# Mutations in a minibinder for a DUF7793 domain protein

The target is a DUF7793 domain-containing protein from Bizionia arctica.

Target sequence: MKHMEKQLLIGHSKFWIDKKIIYCKVDSDFNTEKVDENVEVLFVQTITVLSQGKFLPFLIDVRELDFNQSIKLLKLLSNCARIKSLILSKTFLVDSYKFKVLLSIYSFICNPIVPDFVFKNVKRAVEHCDDDNMIFNAVN

Starting binder sequence: MSSDEAEDEMAREFEEALRRGETIEITEEEFRAVFRRIAPEVLERMGRNRREDLEAYLAYRGR

Structure prediction before any mutation:
Amino acid sequence: MKHMEKQLLIGHSKFWIDKKIIYCKVDSDFNTEKVDENVEVLFVQTITVLSQGKFLPFLIDVRELDFNQSIKLLKLLSNCARIKSLILSKTFLVDSYKFKVLLSIYSFICNPIVPDFVFKNVKRAVEHCDDDNMIFNAVN
Amino acid sequence: MSSDEAEDEMAREFEEALRRGETIEITEEEFRAVFRRIAPEVLERMGRNRREDLEAYLAYRGR
Repeated sequence: MKHMEKQLLIGHSKFWIDKKIIYCKVDSDFNTEKVDENVEVLFVQTITVLSQGKFLPFLIDVRELDFNQSIKLLKLLSNCARIKSLILSKTFLVDSYKFKVLLSIYSFICNPIVPDFVFKNVKRAVEHCDDDNMIFNAVN
Repeated sequence: MSSDEAEDEMAREFEEALRRGETIEITEEEFRAVFRRIAPEVLERMGRNRREDLEAYLAYRGR
């Protein structure tokens, strides 16, 4: 019938964990202007709680955000020192090729310590996160 | 009940719901209060992870 995934609904953001991937879906009502400091804290704290002491890939669904909101979020997370000690990678899920190209260019310019990846295809994004987990386990 | 006691109870309820795998709906303000109270345990758990393992992974990825 239905599969109930554990979900943590915090304000306008939904977080969950499934098969060793931390997911976040950001609602279009998400106020990125005020959240520059609050968004960073929210993401760090939520990842810390959900990861339960494990290093896991982080997949962020920004398909409901416009480009400016997506850029602000990507820059915030890429510049966040605390996140670099929590996750294996950041993967952004977008809904158009234009967004994929533009966001990928911005990620390259940010030169993040924790790798950024941008996908339009959900299955490919998940497969990438699965690969990150496999590499981490193979090395350790 | 004092606000400190209410926050302790909320944090306890949050942790129980999290362990049971239940969906948790919480405001950002409430979550901050909860996190402040559970942070020592959570951060201790994170401290058991070896940063060397993460660094080895990142080095292997070439970045």

All structures here are computed models of the binder with its target, and every outcome is a prediction, not a measurement.

## F31L/R61H

In the starting design, the first template, binder F31 lies against target I10, L42, Q45, T46 and V49, while R61 grazes target F117 and D132. The variant is a poorer predicted binder and has no reliable docked structure. Leucine may be too small to cover this largely nonpolar patch, although R61H could also contribute.

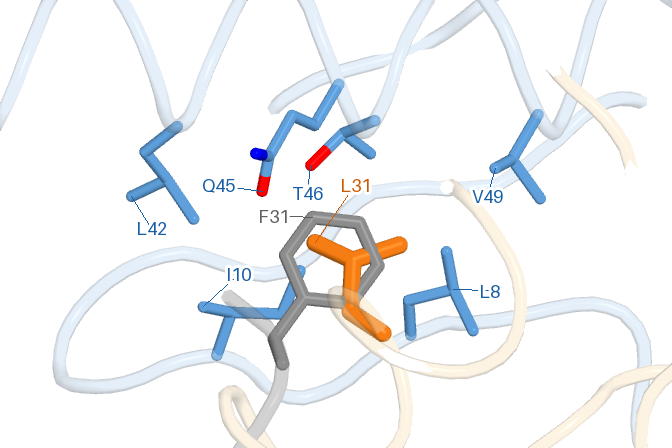
F31L beside target I10, L42, Q45, T46 and V49, with the old side chain gray, the new one orange and target residues blue. Dashes in these pictures mark polar contacts in a single prediction; a bond that most other predictions lack is treated as absent in the text.

## F31L/R32F

The same F31 mutation is paired with one at R32, which brushes target N38 and Q45. This variant scores far below the template, and its placement is uncertain. The shared loss of the ring suggests that F31 matters, but neither variant tests it alone.

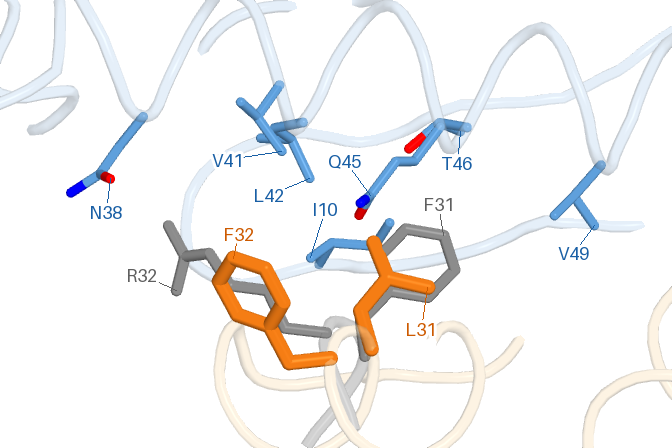
F31L/R32F overlaid on the template's pose, near target I10, N38, L42 and Q45.

## E28D/I38E

Binder E28 rests on target I10 and L42, and I38 just reaches target V49. The predicted effect is strongly negative, with no dependable binding geometry. Both mutations may bring a carboxylate too close to nonpolar surface, where shedding water is costly.

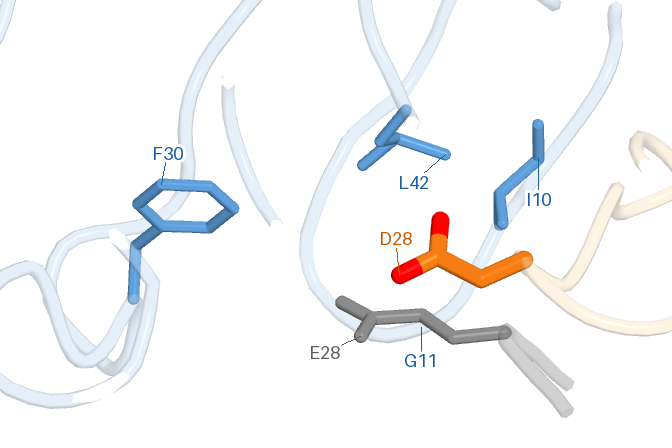
E28D overlaid on the template's pose, near target I10, G11 and L42.

## E28D/A56E

E28D now accompanies a mutation at A56, which lightly touches target V139 and N140. The variant is predicted to bind much worse and cannot be docked with confidence. Aspartate offers target I10 less hydrocarbon than glutamate does, a plausible common cause, though the added charge at 56 may also hurt.

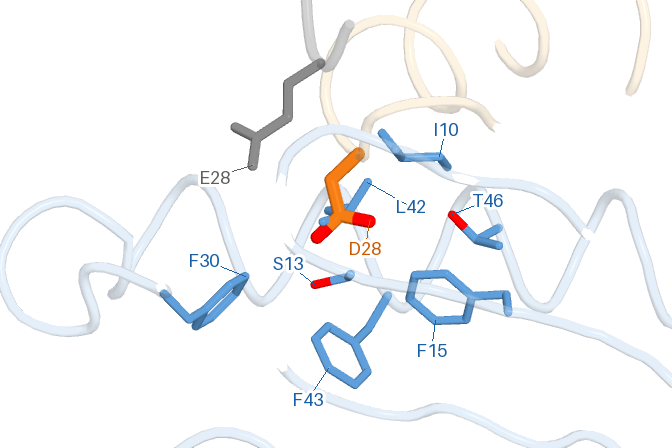
E28D overlaid on the template's pose, with target I10, F15, F30 and L42.

## R50E/L54I

Binder R50 skims target F55, and L54 sits against target F55 and S85. The pair is predicted to be very harmful. No trustworthy complex emerges, so the cause is unclear: it could be the charge reversal, or the β-branched isoleucine, which suits a helix less than leucine.

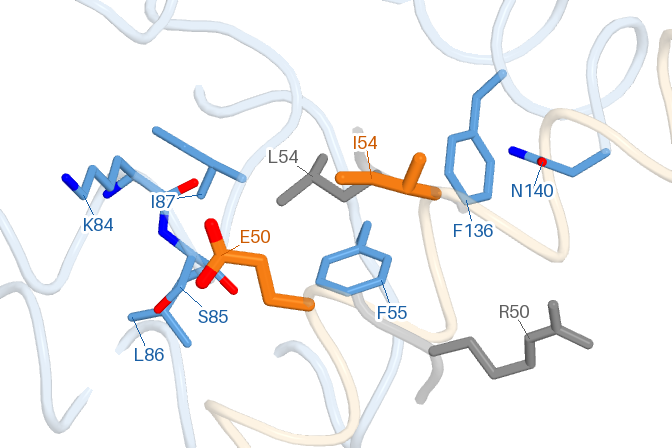
R50E/L54I overlaid on the template's pose, near target F55, S85 and L86.

## V42L

Binder V42, in the second helix, contacts target T48. The variant is a much better predicted binder and becomes the template. Leucine keeps T48 and also reaches target V49. Its greater length probably buries more of the target helix, and leucine also favors helical structure more than valine does.

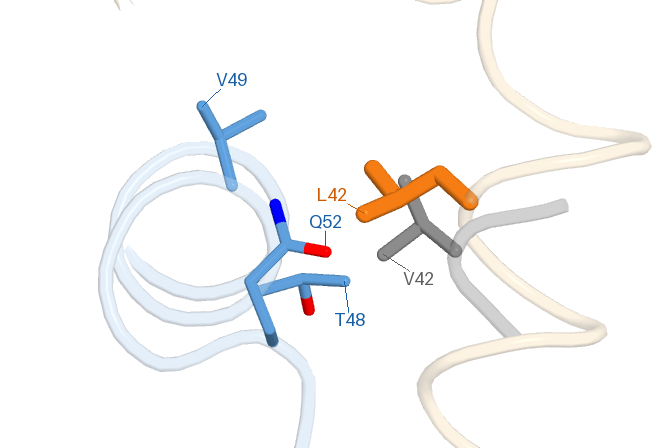
V42L beside target T48, V49 and Q52.

## I24P/E28K

Binder I24 belongs to a short strand, hydrogen-bonding backbone to backbone with target Q7 and L9 while its side chain meets target L8. E28 now only grazes target I10, G11 and L42. The variant scores far below the template and has no well-defined position on the target. Proline lacks an amide hydrogen and likely disrupts the strand pairing, though lysine may share the blame.

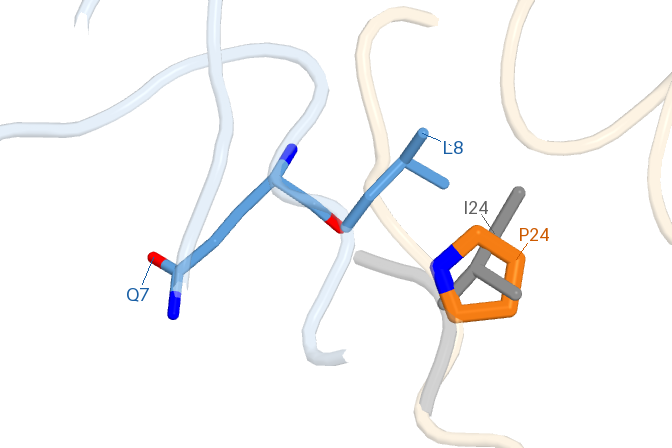
I24P overlaid on the template's pose, beside target Q7 and L8.

## E22T/I26V

Binder E22 lies in a loop, just touching target K6 and Q7. I26 pairs with the backbone of target L9 and G11 and leans on target I10. The predicted effect is negative. T22 remains peripheral, while V26 keeps the hydrogen bonds but loses the packing with I10, so its missing carbon is the likelier cause.

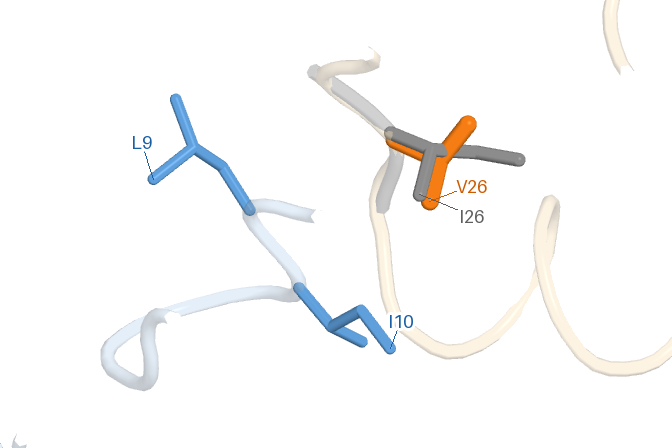
I26V beside target L9 and I10.

## E28V/Y57F

Binder E28 has only light contact around target I10. Y57 lies against target F55, S85 and L88 and hydrogen-bonds to the backbone of target K84 and I87. The variant is predicted to bind better, and both mutations enter the template.

V28 packs against I10, while F57 keeps the ring contacts and gives up the hydrogen bonds. Both sites seem to suit nonpolar side chains, although their contributions cannot be separated.

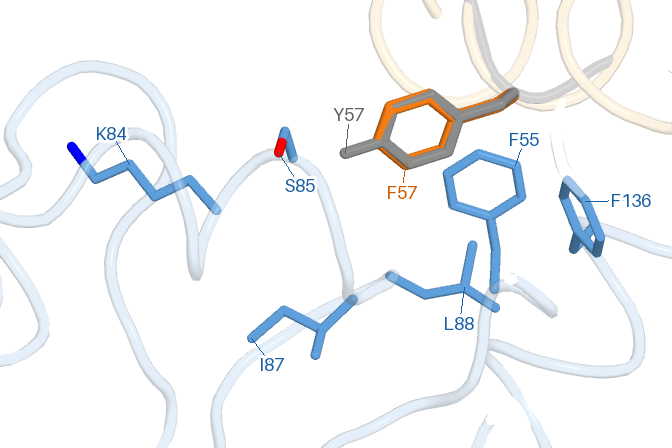
Y57F among target F55, K84, S85, I87 and L88.

## R32M/R45L

Binder R32 brushes target N38 and Q45, and R45 hydrogen-bonds to target Q52. The pair is predicted to be very harmful. M32 finds target V41, but L45 hardly reaches Q52, and binder M46 and N49 also lose their hold on that residue. The lost interactions around Q52 may outweigh the new nonpolar contact.

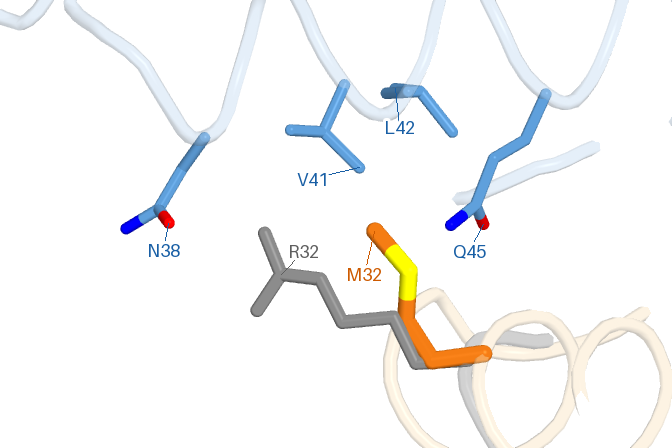
R32M near target N38, V41, L42 and Q45.

## G21E/D53Q

Binder G21, in the loop, lies close to target M4, E5 and K6. D53 contacts target F55 and F136 and hydrogen-bonds to target N140. This variant scores below the template. Q53 trades the N140 bond for one to the F55 backbone, and E21 only grazes K6. The trade may be unfavorable, or the loop may need glycine's flexibility.

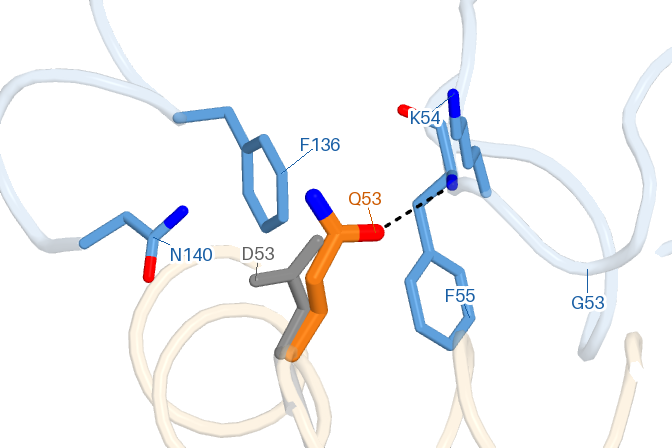
D53Q with target F55, F136 and N140.

## L18F/T23P

Binder L18 touches target K6 and bonds to it through its own backbone. T23 hydrogen-bonds to the backbone of target E5 and contacts target Q7 and L9. The predicted effect is positive, and both mutations are carried forward.

F18 keeps the K6 interactions and extends to target V49 and L50, whereas P23 retains only a light touch on Q7. The added hydrophobic burial is a likely benefit, though proline may also help by stiffening the loop.

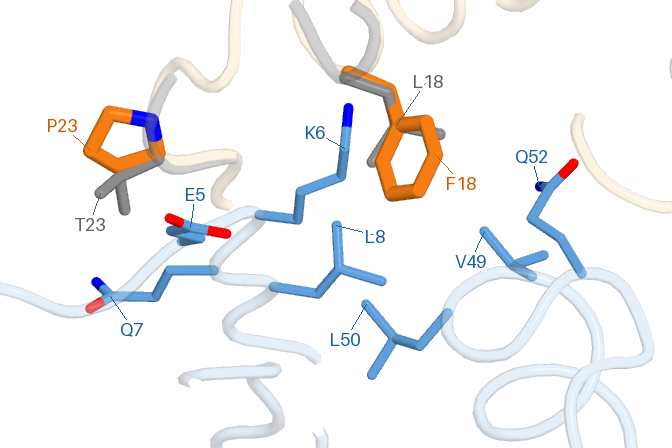
L18F/T23P near target K6, Q7, V49 and L50.

## I24L

Binder I24 pairs with the backbone of target Q7 and L9 and covers target L8. The variant is a much poorer predicted binder. Leucine makes the same contacts, so these do not explain the result. Isoleucine's β-branching may support the strand better. Elsewhere, binder F18 and N49 lose hydrogen bonds to target K6 and Q52, suggesting a wider shift.

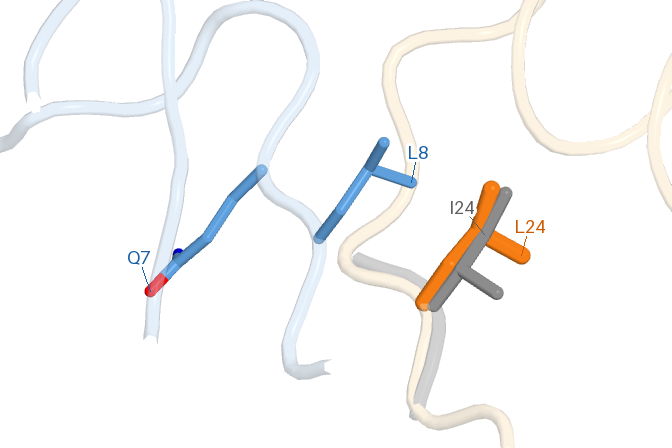
I24L beside target Q7 and L8.

## R50K

Binder R50 now lies against target G53 and F55 and hydrogen-bonds to the backbone of target S85. The mutation is predicted to be harmless but no improvement, so the template keeps arginine. Lysine reproduces these interactions, suggesting that either long, positive side chain will serve.

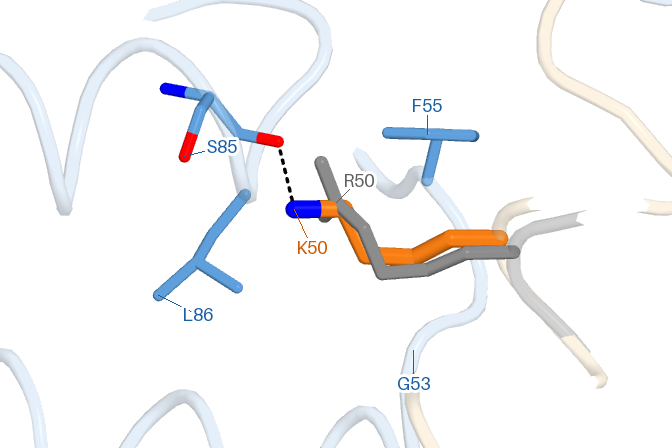
R50K with target G53, F55 and S85.

## G21S/Y60F

Binder G21 grazes target K6, and Y60 rests on target L88, I135 and F136. The variant is predicted to bind worse. S21 gains a hydrogen bond to K6, while F60 keeps I135 but exchanges L88 and F136 for target V139. The shifted ring may fit less well. Alternatively, as with G21E, losing glycine may strain the loop.

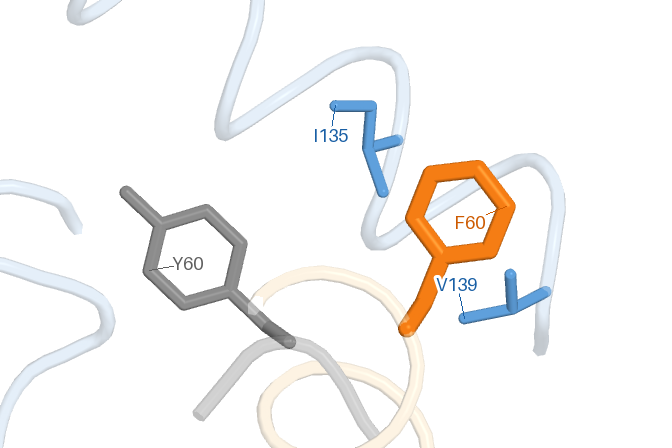
Y60F beside target I135 and V139, with the old binder overlaid on the new pose.

## M46F

Binder M46 contacts target Q52, G53 and L86. The variant scores about level with the template, which keeps methionine. Phenylalanine preserves those contacts and adds target T48. The site apparently has room for a ring without rewarding it.

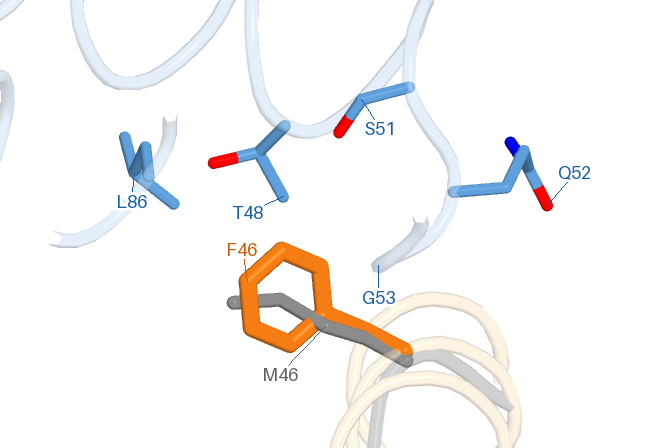
M46F with target T48, Q52, G53 and L86.

## F18Y/D53F

Binder F18 lies against target K6, V49 and L50, and D53 contacts target F55 and F136 while bonding to target N140. The predicted effect is strongly negative, and neither mutation is kept. Y18 loses L50 and the backbone bond to K6, and F53 retains only F55. The hydroxyl may suit the nonpolar patch poorly, and, as with D53Q, the N140 bond is gone.

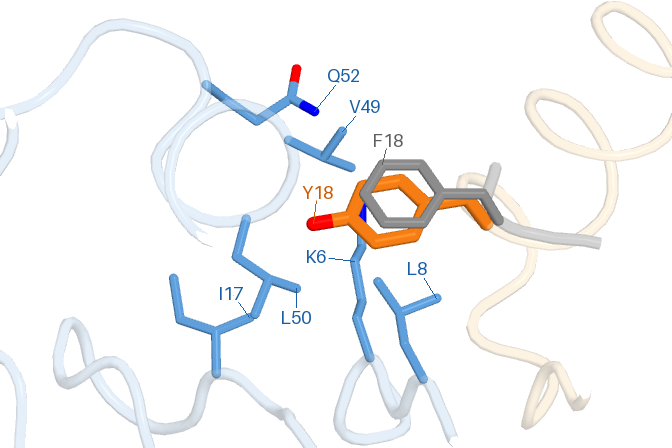
F18Y near target K6, L8, V49 and L50.

## The final design

The best design carries L18F/T23P/E28V/V42L/Y57F. It is predicted to bind much better than the starting design, with a confidently modeled interface.

Final binder sequence: MSSDEAEDEMAREFEEAFRRGEPIEITVEEFRAVFRRIAPELLERMGRNRREDLEAFLAYRGR

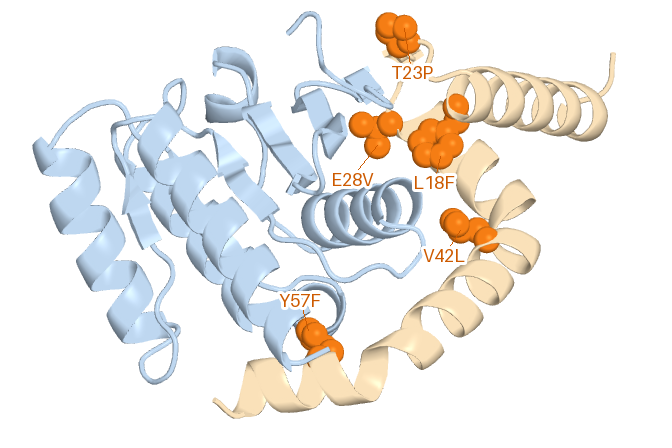
The final complex, with the target pale blue, the binder pale orange and side chains that differ from the start as orange spheres.

## What the target wants from a binder

The predictions favor a short binder strand paired with target Q7 and L9, with isoleucines at 24 and 26 covering target L8 and I10. Beside it, they favor a hydrophobic face against the target helix spanning L42 to L50: phenylalanine at binder positions 14, 18, 31 and 35, and leucine at 42. Binder V28 adds nonpolar cover for target I10. Of the retained mutations, only V42L shows its predicted benefit in isolation.

Farther along, the favored surface mixes polar and nonpolar groups. Binder R45 and N49 hydrogen-bond to target Q52, and D53 to target N140. Position 46 accepts methionine or phenylalanine, and position 50 arginine or lysine. The rings of binder F57 and Y60 cover the patch formed by target F55, L88, I135 and F136.

The clearest mutation to avoid is I24L, despite its conservative appearance. Less certainly, because the evidence comes from paired mutations, the predictions disfavor proline within the strand, smaller side chains at 26 or 31, aspartate or lysine at 28, tyrosine at 18, and replacing binder G21, R45 or D53.